# A helical minibinder against isopentenyl-diphosphate delta-isomerase

The binder covers a surface of bacterial isopentenyl-diphosphate delta-isomerase where helices and loops form a hydrophobic patch, bordered by charged side chains, many of them basic. All structures and effects on binding described here are computed, not measured.

Target sequence: MADISSRKVDHIELCAQRDVEYREGALFEDVQLVHDSLPELALDEVDPSTSLVGRRLRAPVLVTGMTGGVPEAATINRAIAVVVEDLGLGMGLGSQRPMWVDPNVAYSYQLRAQAPTALILGNIGVVQARDASLESLRELVDAIGADALCVHLNPAQEMAQPGGDRDFRGCLATIGRLVSDLGVPIVVKETGCGLSPAVVERLSQVGVEAFDVSGAGGTTWVGVEELRGDAHSRPVAAAFREWGIPTAAILLGLRGANHTLIASGGIRSGLDVAKAVALGARLAGLALPVLRAFKSGGREGVHAKLSEIVMALKTAMLLTGSRDLESLSRARLHCGERLQSWARSLSR

Starting binder, 85 residues: GMTIDEALEELEKLIEENKDKPPEELKHKIVKFIMKYAEEMAKEGATREEKMEFFIRAREVLKKHGVLNSDFFEFIAILMLVILD

Backbone model:
Amino acid sequence: MADISSRKVDHIELCAQRDVEYREGALFEDVQLVHDSLPELALDEVDPSTSLVGRRLRAPVLVTGMTGGVPEAATINRAIAVVVEDLGLGMGLGSQRPMWVDPNVAYSYQLRAQAPTALILGNIGVVQARDASLESLRELVDAIGADALCVHLNPAQEMAQPGGDRDFRGCLATIGRLVSDLGVPIVVKETGCGLSPAVVERLSQVGVEAFDVSGAGGTTWVGVEELRGDAHSRPVAAAFREWGIPTAAILLGLRGANHTLIASGGIRSGLDVAKAVALGARLAGLALPVLRAFKSGGREGVHAKLSEIVMALKTAMLLTGSRDLESLSRARLHCGERLQSWARSLSR
Amino acid sequence: GMTIDEALEELEKLIEENKDKPPEELKHKIVKFIMKYAEEMAKEGATREEKMEFFIRAREVLKKHGVLNSDFFEFIAILMLVILD
């Protein structure tokens, strides 16, 4: 039995929490690739292949799977892994903290049976890494057969989270130590607020070579924490739900720098993948379109969605006269005023 | 079909009946129930707001019974995003 007062509070909470995707988007709509009506290519000459950390990919697409810890996560992740292997793509995992806390759920992260050759990236938070031994971190990587460890930076999400981390000192030094001593390639990522060019530069100075910029435009994990929060934590999460740097703005701000970039955050189509590569990304990462495809059509739905993404990418490459990803990275761009204004704010 | 109040009562009953099971098995049953009811709501034309009400109130049931931690909540939140589309 809900009284009127209780229903009013629930309705206000529902309205405040009903959209956990960024309202403003990643700004890929402000990027247009310049059409080439004389491309001088056949479609079968278009080569979208690339590599990361010694693994070849047939297209510059990275799929982010579910955080593990339940059998359903394993089911979903394994279905995605089969398709990723078949199409020659890559897969990044959600945080491995659950398997660290409870080794009995490690199976929900173990995908090498389904994806013996695909790129697989592990994942742990920088604060957990700061407080862990190198040996335990190597075990996380070894347990899943990962090719690299993503170390994620999520201070905005942690600040929105009740009981979240509040002390982010020593994280740069931690990353430097991992790059130097872990013996596994490191990718530093954000979780939706974005790695600014200034942060990328500071990380590169301690030896980081690969970054997933993880900009604003997809899921706002600060907004997700608002759904979880109580009366104490919700006002902070609500105030910061749109916090972050749009993905395309980060890429434009880093354009011309010599970094290996993965573009995640608001990638929704193969055209978005093409735009990200044209802005300088090595790979583009996406999650929700693939998870929605799984819900509607299972493994076959995932295969159809990812095939569609690769074909749209190849179409954009043909229509810009881009034989390969190096050529696409040099394709002519039109950038709208909002995107350019953002990029100017990111420069020194 | 089942109202949100009735679904939340069934969820609470399911948790109580399985509280002695391994946590992974309990979480599996919870996820199956949430997905099944959300699908029924969609078939009956439930609004985005009605689906969100169910997820928020289900969260409170899970918290009350000590089964909600941040990692499991992330999984549930992703399901919500997939289902609300």
């Amino acid at each position: 039995m809900a009284d009127i007062s209780s229903r009013k509070v629930d309705h206000i909470e529902l309205c405040a929490q009903r959209d956990v995707e960024y309202r403003e988007g990643a700004l890929f709509e402000d990027v247009q690739l310049v059409h080439d009506s004389l491309p001088e290519l056949a479609l079968d000459e278009v080569d979208p292949s690339t590599s990361l950390v010694g693994r070849r990919l047939r297209a510059p697409v990275l799929v982010t799977g579910m955080t593990g810890g339940v059998p359903e996560a394993a089911t979903i992740n394994r279905a995605i892994a089969v398709v990723v292997e078949d199409l020659g793509l890559g897969m990044g995992l959600g945080s491995q903290r659950p398997m660290w806390v409870d080794p009995n759920v490690a199976y929900s992260y173990q995908l090498r049976a389904q994806a013996p050759t695909a790129l697989i990236l592990g994942n742990i938070g920088v604060v957990q890494a700061r407080d862990a031994s190198l040996e335990s971190l190597r075990e996380l990587v070894d347990a899943i057969g990962a090719d690299a460890l993503c170390v994620h930076l999520n201070p905005a999400q942690e600040m929105a989270q009740p009981g979240g981390d509040r002390d982010f000192r020593g994280c740069l030094a931690t990353i430097g130590r991992l790059v130097s001593d872990l013996g596994v390639p490191i990718v530093v990522k954000e979780t939706g607020c974005g790695l600014s060019p200034a942060v990328v530069e500071r990380l590169s100075q301690v030896g980081v070579e690969a970054f997933d910029v993880s900009g604003a435009g997809g899921t706002t994990w600060v907004g997700v924490e608002e759904l979880r929060g109580d009366a104490h934590s919700r006002p902070v999460a609500a105030a910061f739900r749109e916090w972050g740097i749009p993905t395309a703005a980060i890429l434009l701000g880093l354009r011309g720098a010599n970094h290996t970039l993965i573009a995640s955050g608001g990638i929704r189509s193969g055209l978005d993948v093409a735009k990200a590569v044209a802005l300088g990304a090595r790979l583009a990462g996406l999650a929700l379109p693939v998870l929605r495809a799984f819900k509607s059509g299972g493994r076959e739905g995932v295969h159809a969605k990812l095939s569609e993404i690769v074909m749209a990418l190849k179409t954009a490459m043909l229509l810009t006269g881009s034989r390969d990803l190096e050529s696409l990275s040099r394709a002519r761009l039109h950038c709208g005023e909002r995107l350019q204004s953002w990029a100017r704010s990111l420069s020194r | 079909g089942m109202t949100i109040d009735e679904a939340l009562e069934e969820l609470e009953k399911l948790i109580e009946e399985n509280k002695d099971k391994p946590p992974e098995e309990l979480k599996h049953k919870i996820v199956k129930f949430i997905m099944k009811y959300a699908e029924e709501m969609a078939k009956e034309g439930a609004t985005r707001e009605e689906k969100m009400e169910f997820f928020i109130r289900a969260r409170e049931v899970l918290k009350k019974h000590g089964v909600l931690n941040s990692d499991f909540f992330e999984f549930i939140a992703i399901l919500m995003l997939v289902i609300l589309d």

Helix 4 of the binder lays F73, F75, I78, L81 and V82 across the patch, which includes target M66, W221, V224 and L288. Helix 2 runs past target P71 and E72, while helix 3 faces target L14 and L227. Each trial changes the incumbent, the best binder so far, and is compared with it.

## Helix 2 and the end of helix 4

Trial 1 combines H28S and I83Y. Binder H28 rests on target P71 and hydrogen-bonds to E72, while binder I83 only grazes target K295. Relative to the start, predicted affinity is raised greatly, and this variant becomes the incumbent. S28 keeps the histidine's contacts, and Y83 lies against target K295. An aromatic ring plausibly suits the lysine's aliphatic stem, though this trial alone cannot divide the credit.

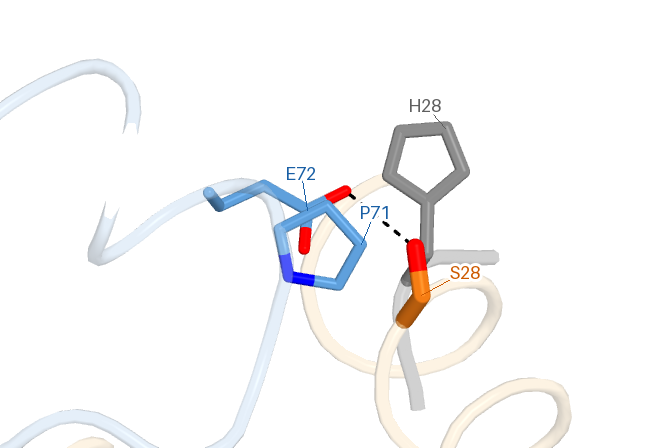
H28S beside target P71 and E72, with the old side chain gray, the new one orange and target residues blue. In every panel, a dashed line is a polar contact in that particular model; some don't hold up in repeat predictions, and the text doesn't count them.

Trial 2, V82Q, replaces a valine nestled among target L291, R292 and K295. The modelled interface is plausibly less stable, so valine stays. Glutamine still touches L291 and hydrogen-bonds to its backbone, but leaves the other neighbours, and binder D85 loses its salt bridge to target R292. The new bond apparently cannot repay the loss of compact nonpolar packing.

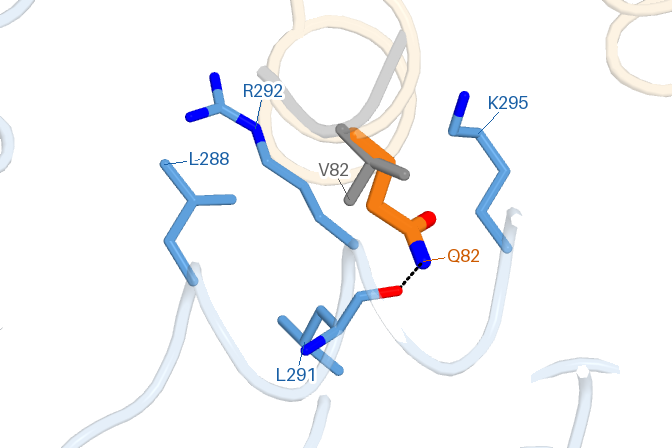
V82Q with target L288, L291, R292 and K295.

In trial 3, L81M alters a leucine that contacts target V20, T219 and L288 and makes a backbone hydrogen bond to R292. Predicted binding remains comparable, and leucine is retained. Methionine preserves all of this and also reaches target W221, so it seems an equivalent filling for the site.

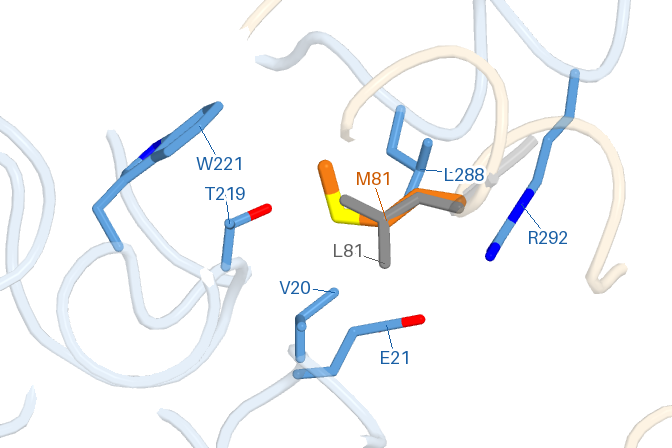
L81M amid target V20, T219, W221, L288 and R292.

## Along the rim

Consider E49A, trial 4, at a helix 3 glutamate that brushes target C15. Computed affinity is neither raised nor lowered, and the incumbent stands. Alanine has no lasting contact with the target, but there was probably little to lose.

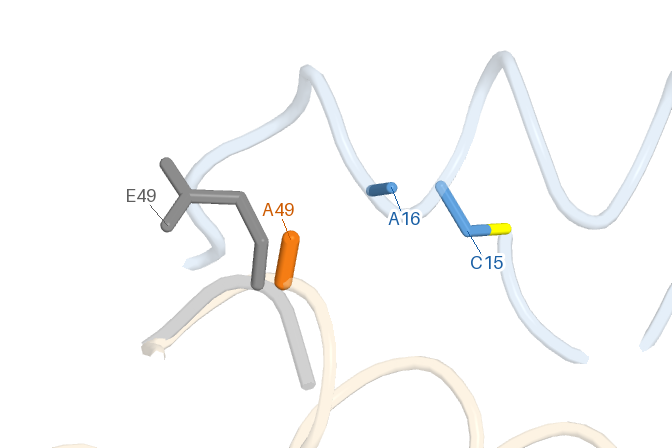
E49A near target C15 and A16.

Trial 5, E24D, shortens a helix 2 side chain that leans on target V105 and Y107 and hydrogen-bonds to the tyrosine. The predicted interface is plausibly as stable as before, and E24 stays. Aspartate only skims this surface and forfeits the hydrogen bond, suggesting that the bond is worth little.

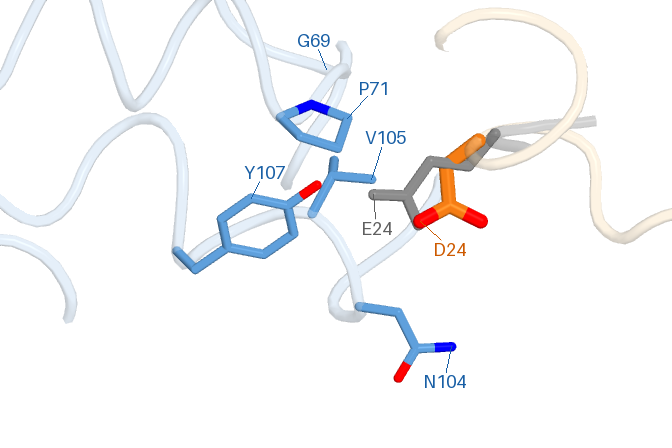
E24D with target G69, P71, V105 and Y107.

Trial 6 makes D85Q at the binder's last residue, which sits against target R292 in a salt bridge. Binding is expected to remain comparable, so the change is set aside. Glutamine keeps the contact without the charge pairing. At a chain end, mobility and competing water may make such a bridge cheap to lose.

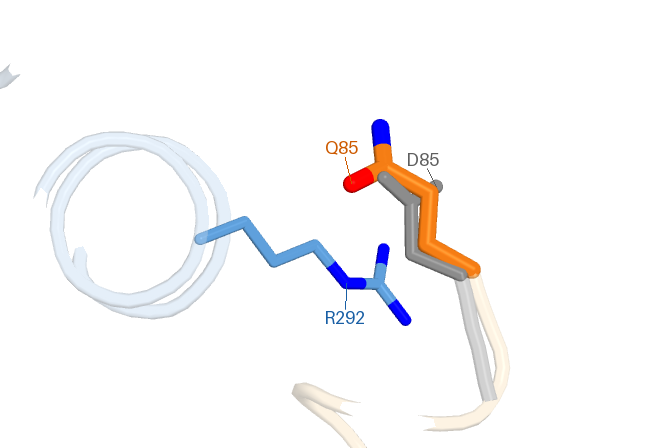
D85Q next to target R292.

Trial 7, E24G, removes the side chain that meets target V105 and Y107. Predicted affinity neither rises nor falls, leaving the incumbent in place. Glycine makes no persistent contact, so the interface does not appear to depend on this position.

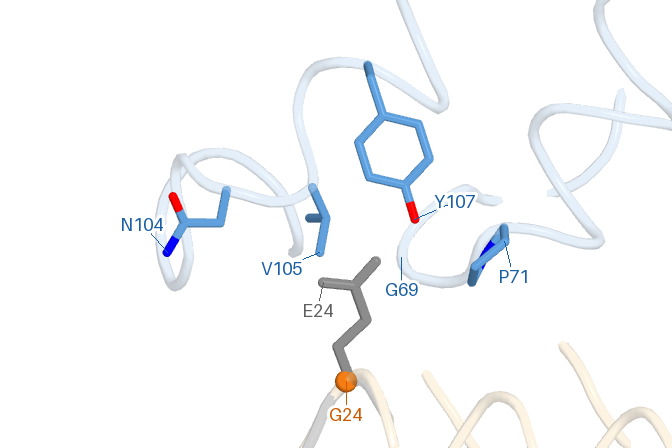
E24G facing target P71, V105 and Y107.

Trial 8, E24L, exchanges the same glutamate, with its hydrogen bond to target Y107, for a hydrophobic residue. The modelled interface looks about as stable as before, and the change is not kept. Leucine settles against target P71 and V105, and binder R48 pairs with target E21, while binder E74 loses a hydrogen bond to target Q157. These shifts may cancel, or may each be small.

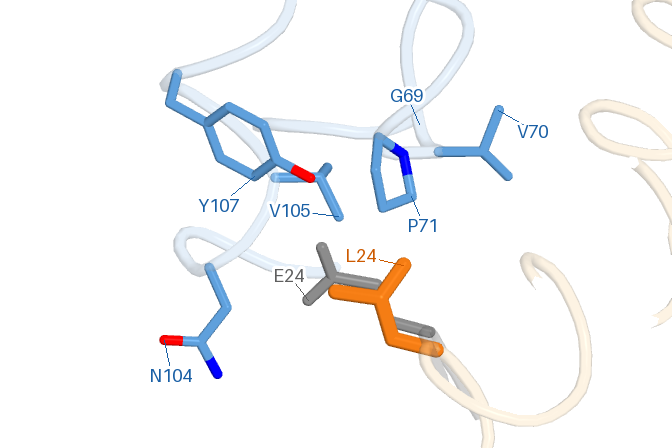
E24L alongside target V70, P71, V105 and Y107.

In trial 9, E24Q neutralizes the glutamate lying against target V105 and Y107. Computed binding remains comparable, and the incumbent is unchanged. The amide retains the hydrogen bond to Y107 but not the packing. Evidently neither charge nor length matters much here.

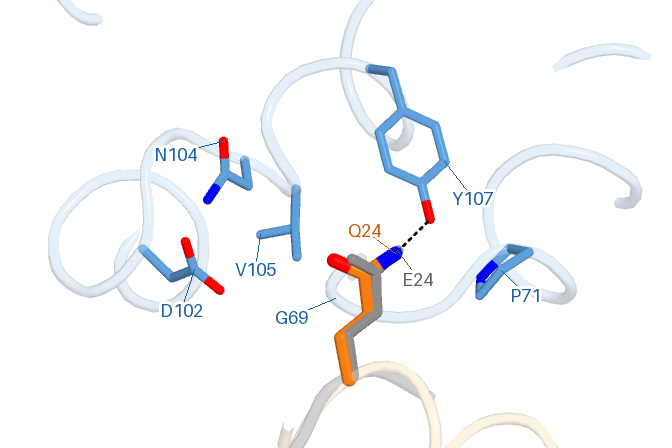
E24Q with target D102, N104, V105 and Y107.

Consider trial 10, S28H, which reverts the serine touching target P71 and hydrogen-bonding to E72. Relative to the incumbent, predicted affinity is neither raised nor lowered, and serine stays. Histidine makes the same contacts, although binder K32 parts from target E72. This variant differs from the start only by I83Y, so the tyrosine appears to account for the large gain in trial 1.

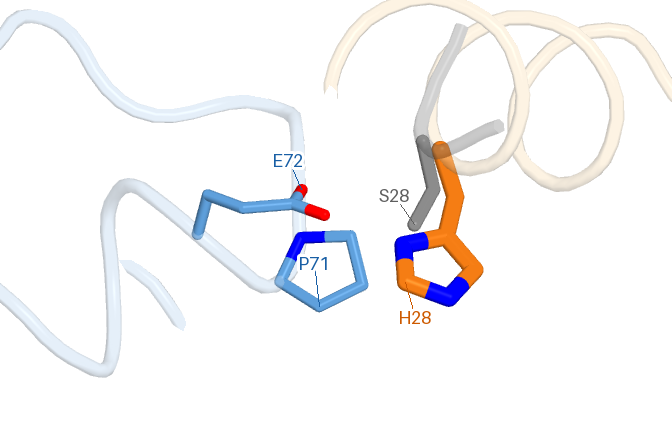
S28H beside target P71 and E72.

## The hydrophobic faces of helices 3 and 4

Trial 11, L81V, shortens the leucine that spans target V20, T219 and L288. The computed interface is plausibly less stable, and leucine remains. Valine holds on to V20, L288 and the backbone hydrogen bond to target R292, but no longer reaches T219. Since methionine is tolerated, the site probably needs more reach than a short, beta-branched residue offers.

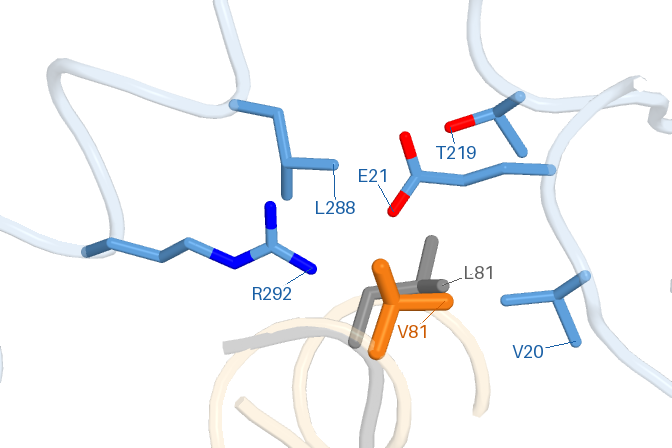
L81V among target V20, T219, L288 and R292.

Trial 12 pairs that L81V change with M52A, trimming a helix 3 methionine that rests on target C15. Predicted binding deteriorates sharply, and neither change is carried forward. A52 has only glancing contact with target I12, C15 and A16. V81 again misses target T219 and now also lacks the backbone bond to R292, which binder V82 ceases to touch. The drop exceeds that for L81V alone, suggesting that M52 helps seat the binder, at least when position 81 is shortened.

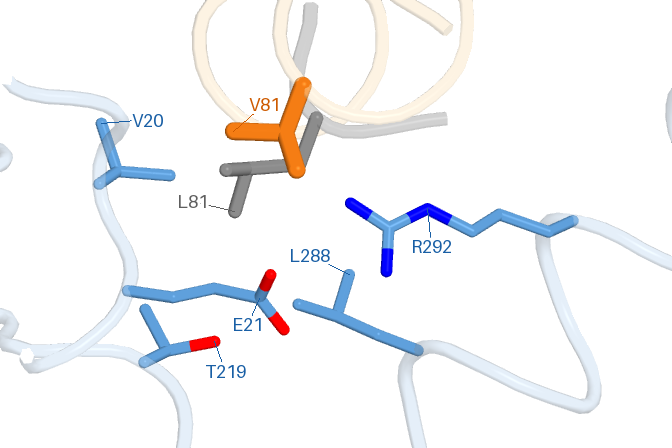
L81V in trial 12, with target V20, T219, L288 and R292.

Trial 13 is I56Q, at an isoleucine lightly touching target L227. Expected affinity is neither higher nor lower, so isoleucine stays. Glutamine makes an equally faint contact with target L14, and the position is probably too loosely packed to penalize a polar group.

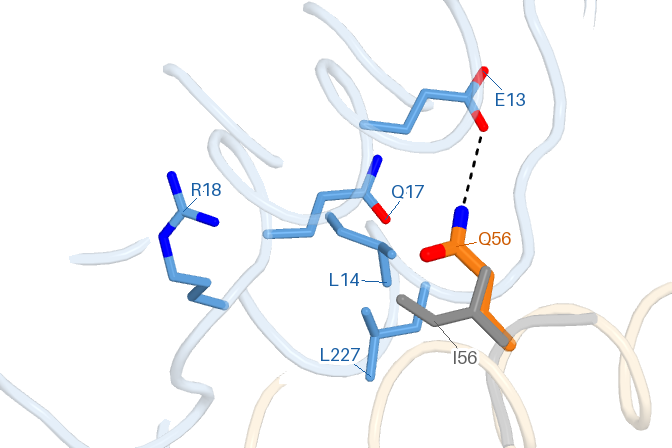
I56Q near target L14, R18 and L227.

## Around target K295 and the W221 to R228 helix

Trial 14, A42E, changes a helix 2 alanine that scarcely reaches target K295. The predicted interface is plausibly more stable, and E42 joins the incumbent. The glutamate forms a salt bridge with K295, and elsewhere binder K27 regains contact with target V70. Binder Y83 already lies against this lysine and may hold it in place for charge pairing.

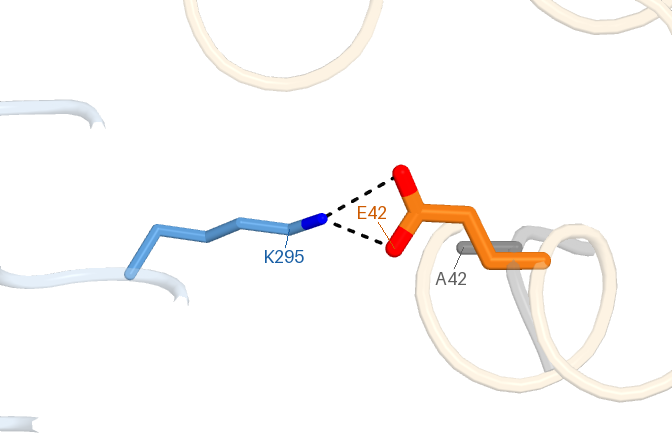
A42E opposite target K295.

Trial 15, A77V, enlarges a helix 4 alanine in marginal contact with target V224. Modelled binding remains comparable, and alanine is kept. Valine fits against target W221 and V224, and the contacts do not explain why this brings no benefit.

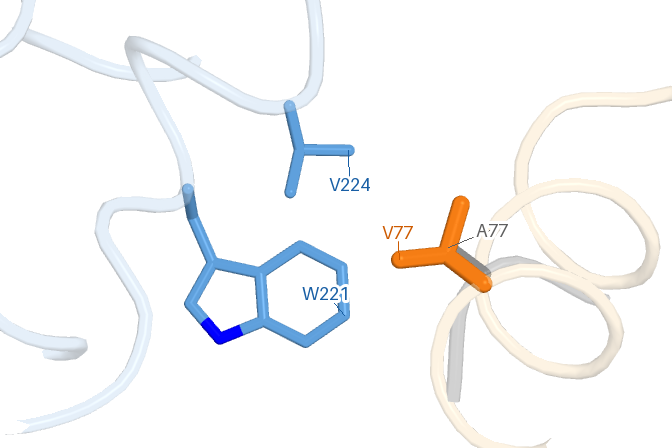
A77V with target W221 and V224.

Consider E60D, trial 16, where the helix 3 glutamate just skirts target L227 and R228. Predicted affinity is neither raised nor lowered, and E60 stays. Aspartate has no sustained contact, which presumably matters little when the original was so tenuous.

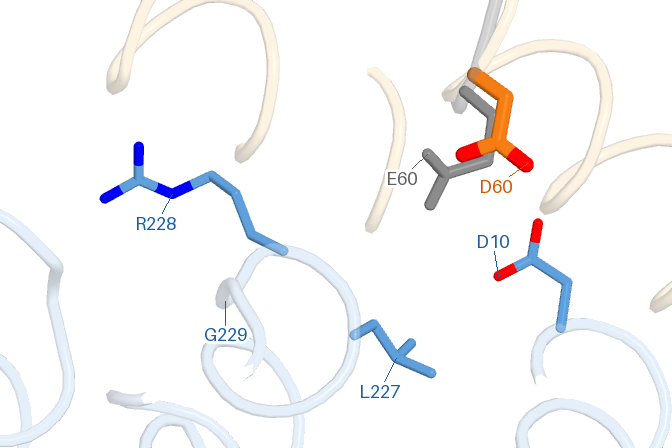
E60D near target L227, R228 and G229.

Trial 17, R59I, replaces an arginine that lies on target L227 and hydrogen-bonds to its backbone. The modelled interface is plausibly more stable, and the change is adopted. Isoleucine gives up that bond but presses against both L227 and R228. Binder K63 now touches target R228 and hydrogen-bonds to the backbone of target G229, while binder S70 bonds to R228. Removing a positive charge beside a target arginine may let this whole stretch settle more closely.

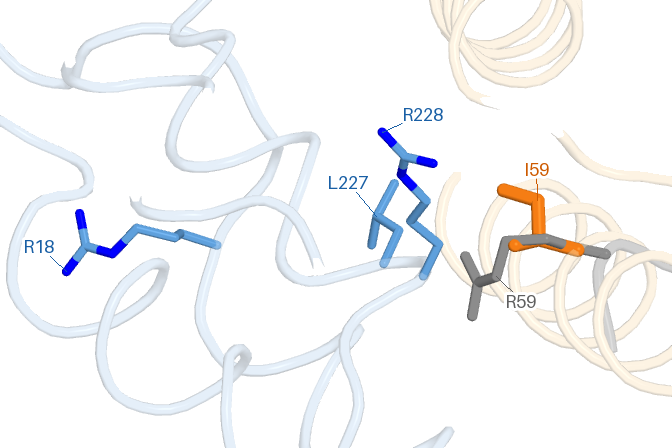
R59I with target R18, L227 and R228.

## The whole interface

The best design overall carries H28S, A42E, R59I and I83Y. Its interface is confidently modelled, and it is predicted to bind far better than the start.

Final binder: GMTIDEALEELEKLIEENKDKPPEELKSKIVKFIMKYAEEMEKEGATREEKMEFFIRAIEVLKKHGVLNSDFFEFIAILMLVYLD

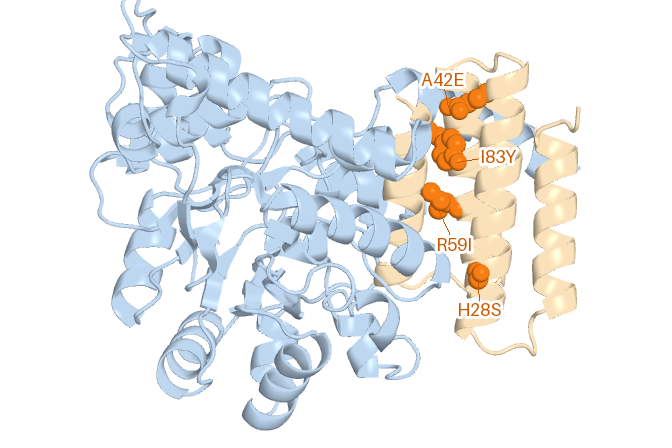
The final complex, with the target pale blue, the binder pale orange and side chains that differ from the start as orange spheres.

The predictions favor a binder anchored by the hydrophobic face of helix 4. Position 81 needs a long nonpolar side chain, leucine or methionine, and position 82 prefers compact valine. Binder F73, E74, F75 and I78 also contact the central patch, although no trial tests them. Target K295 is best served by tyrosine at 83 and glutamate at 42, and target L227 and R228 by isoleucine at 59. Methionine at 52 seems worth keeping.

Binder positions 24, 28, 49, 56, 60, 77 and 85 tolerate the changes tried, without predicted benefit. The predictions discourage a polar amide at 82, an arginine at 59 beside target R228, and shortening position 81, especially together with 52.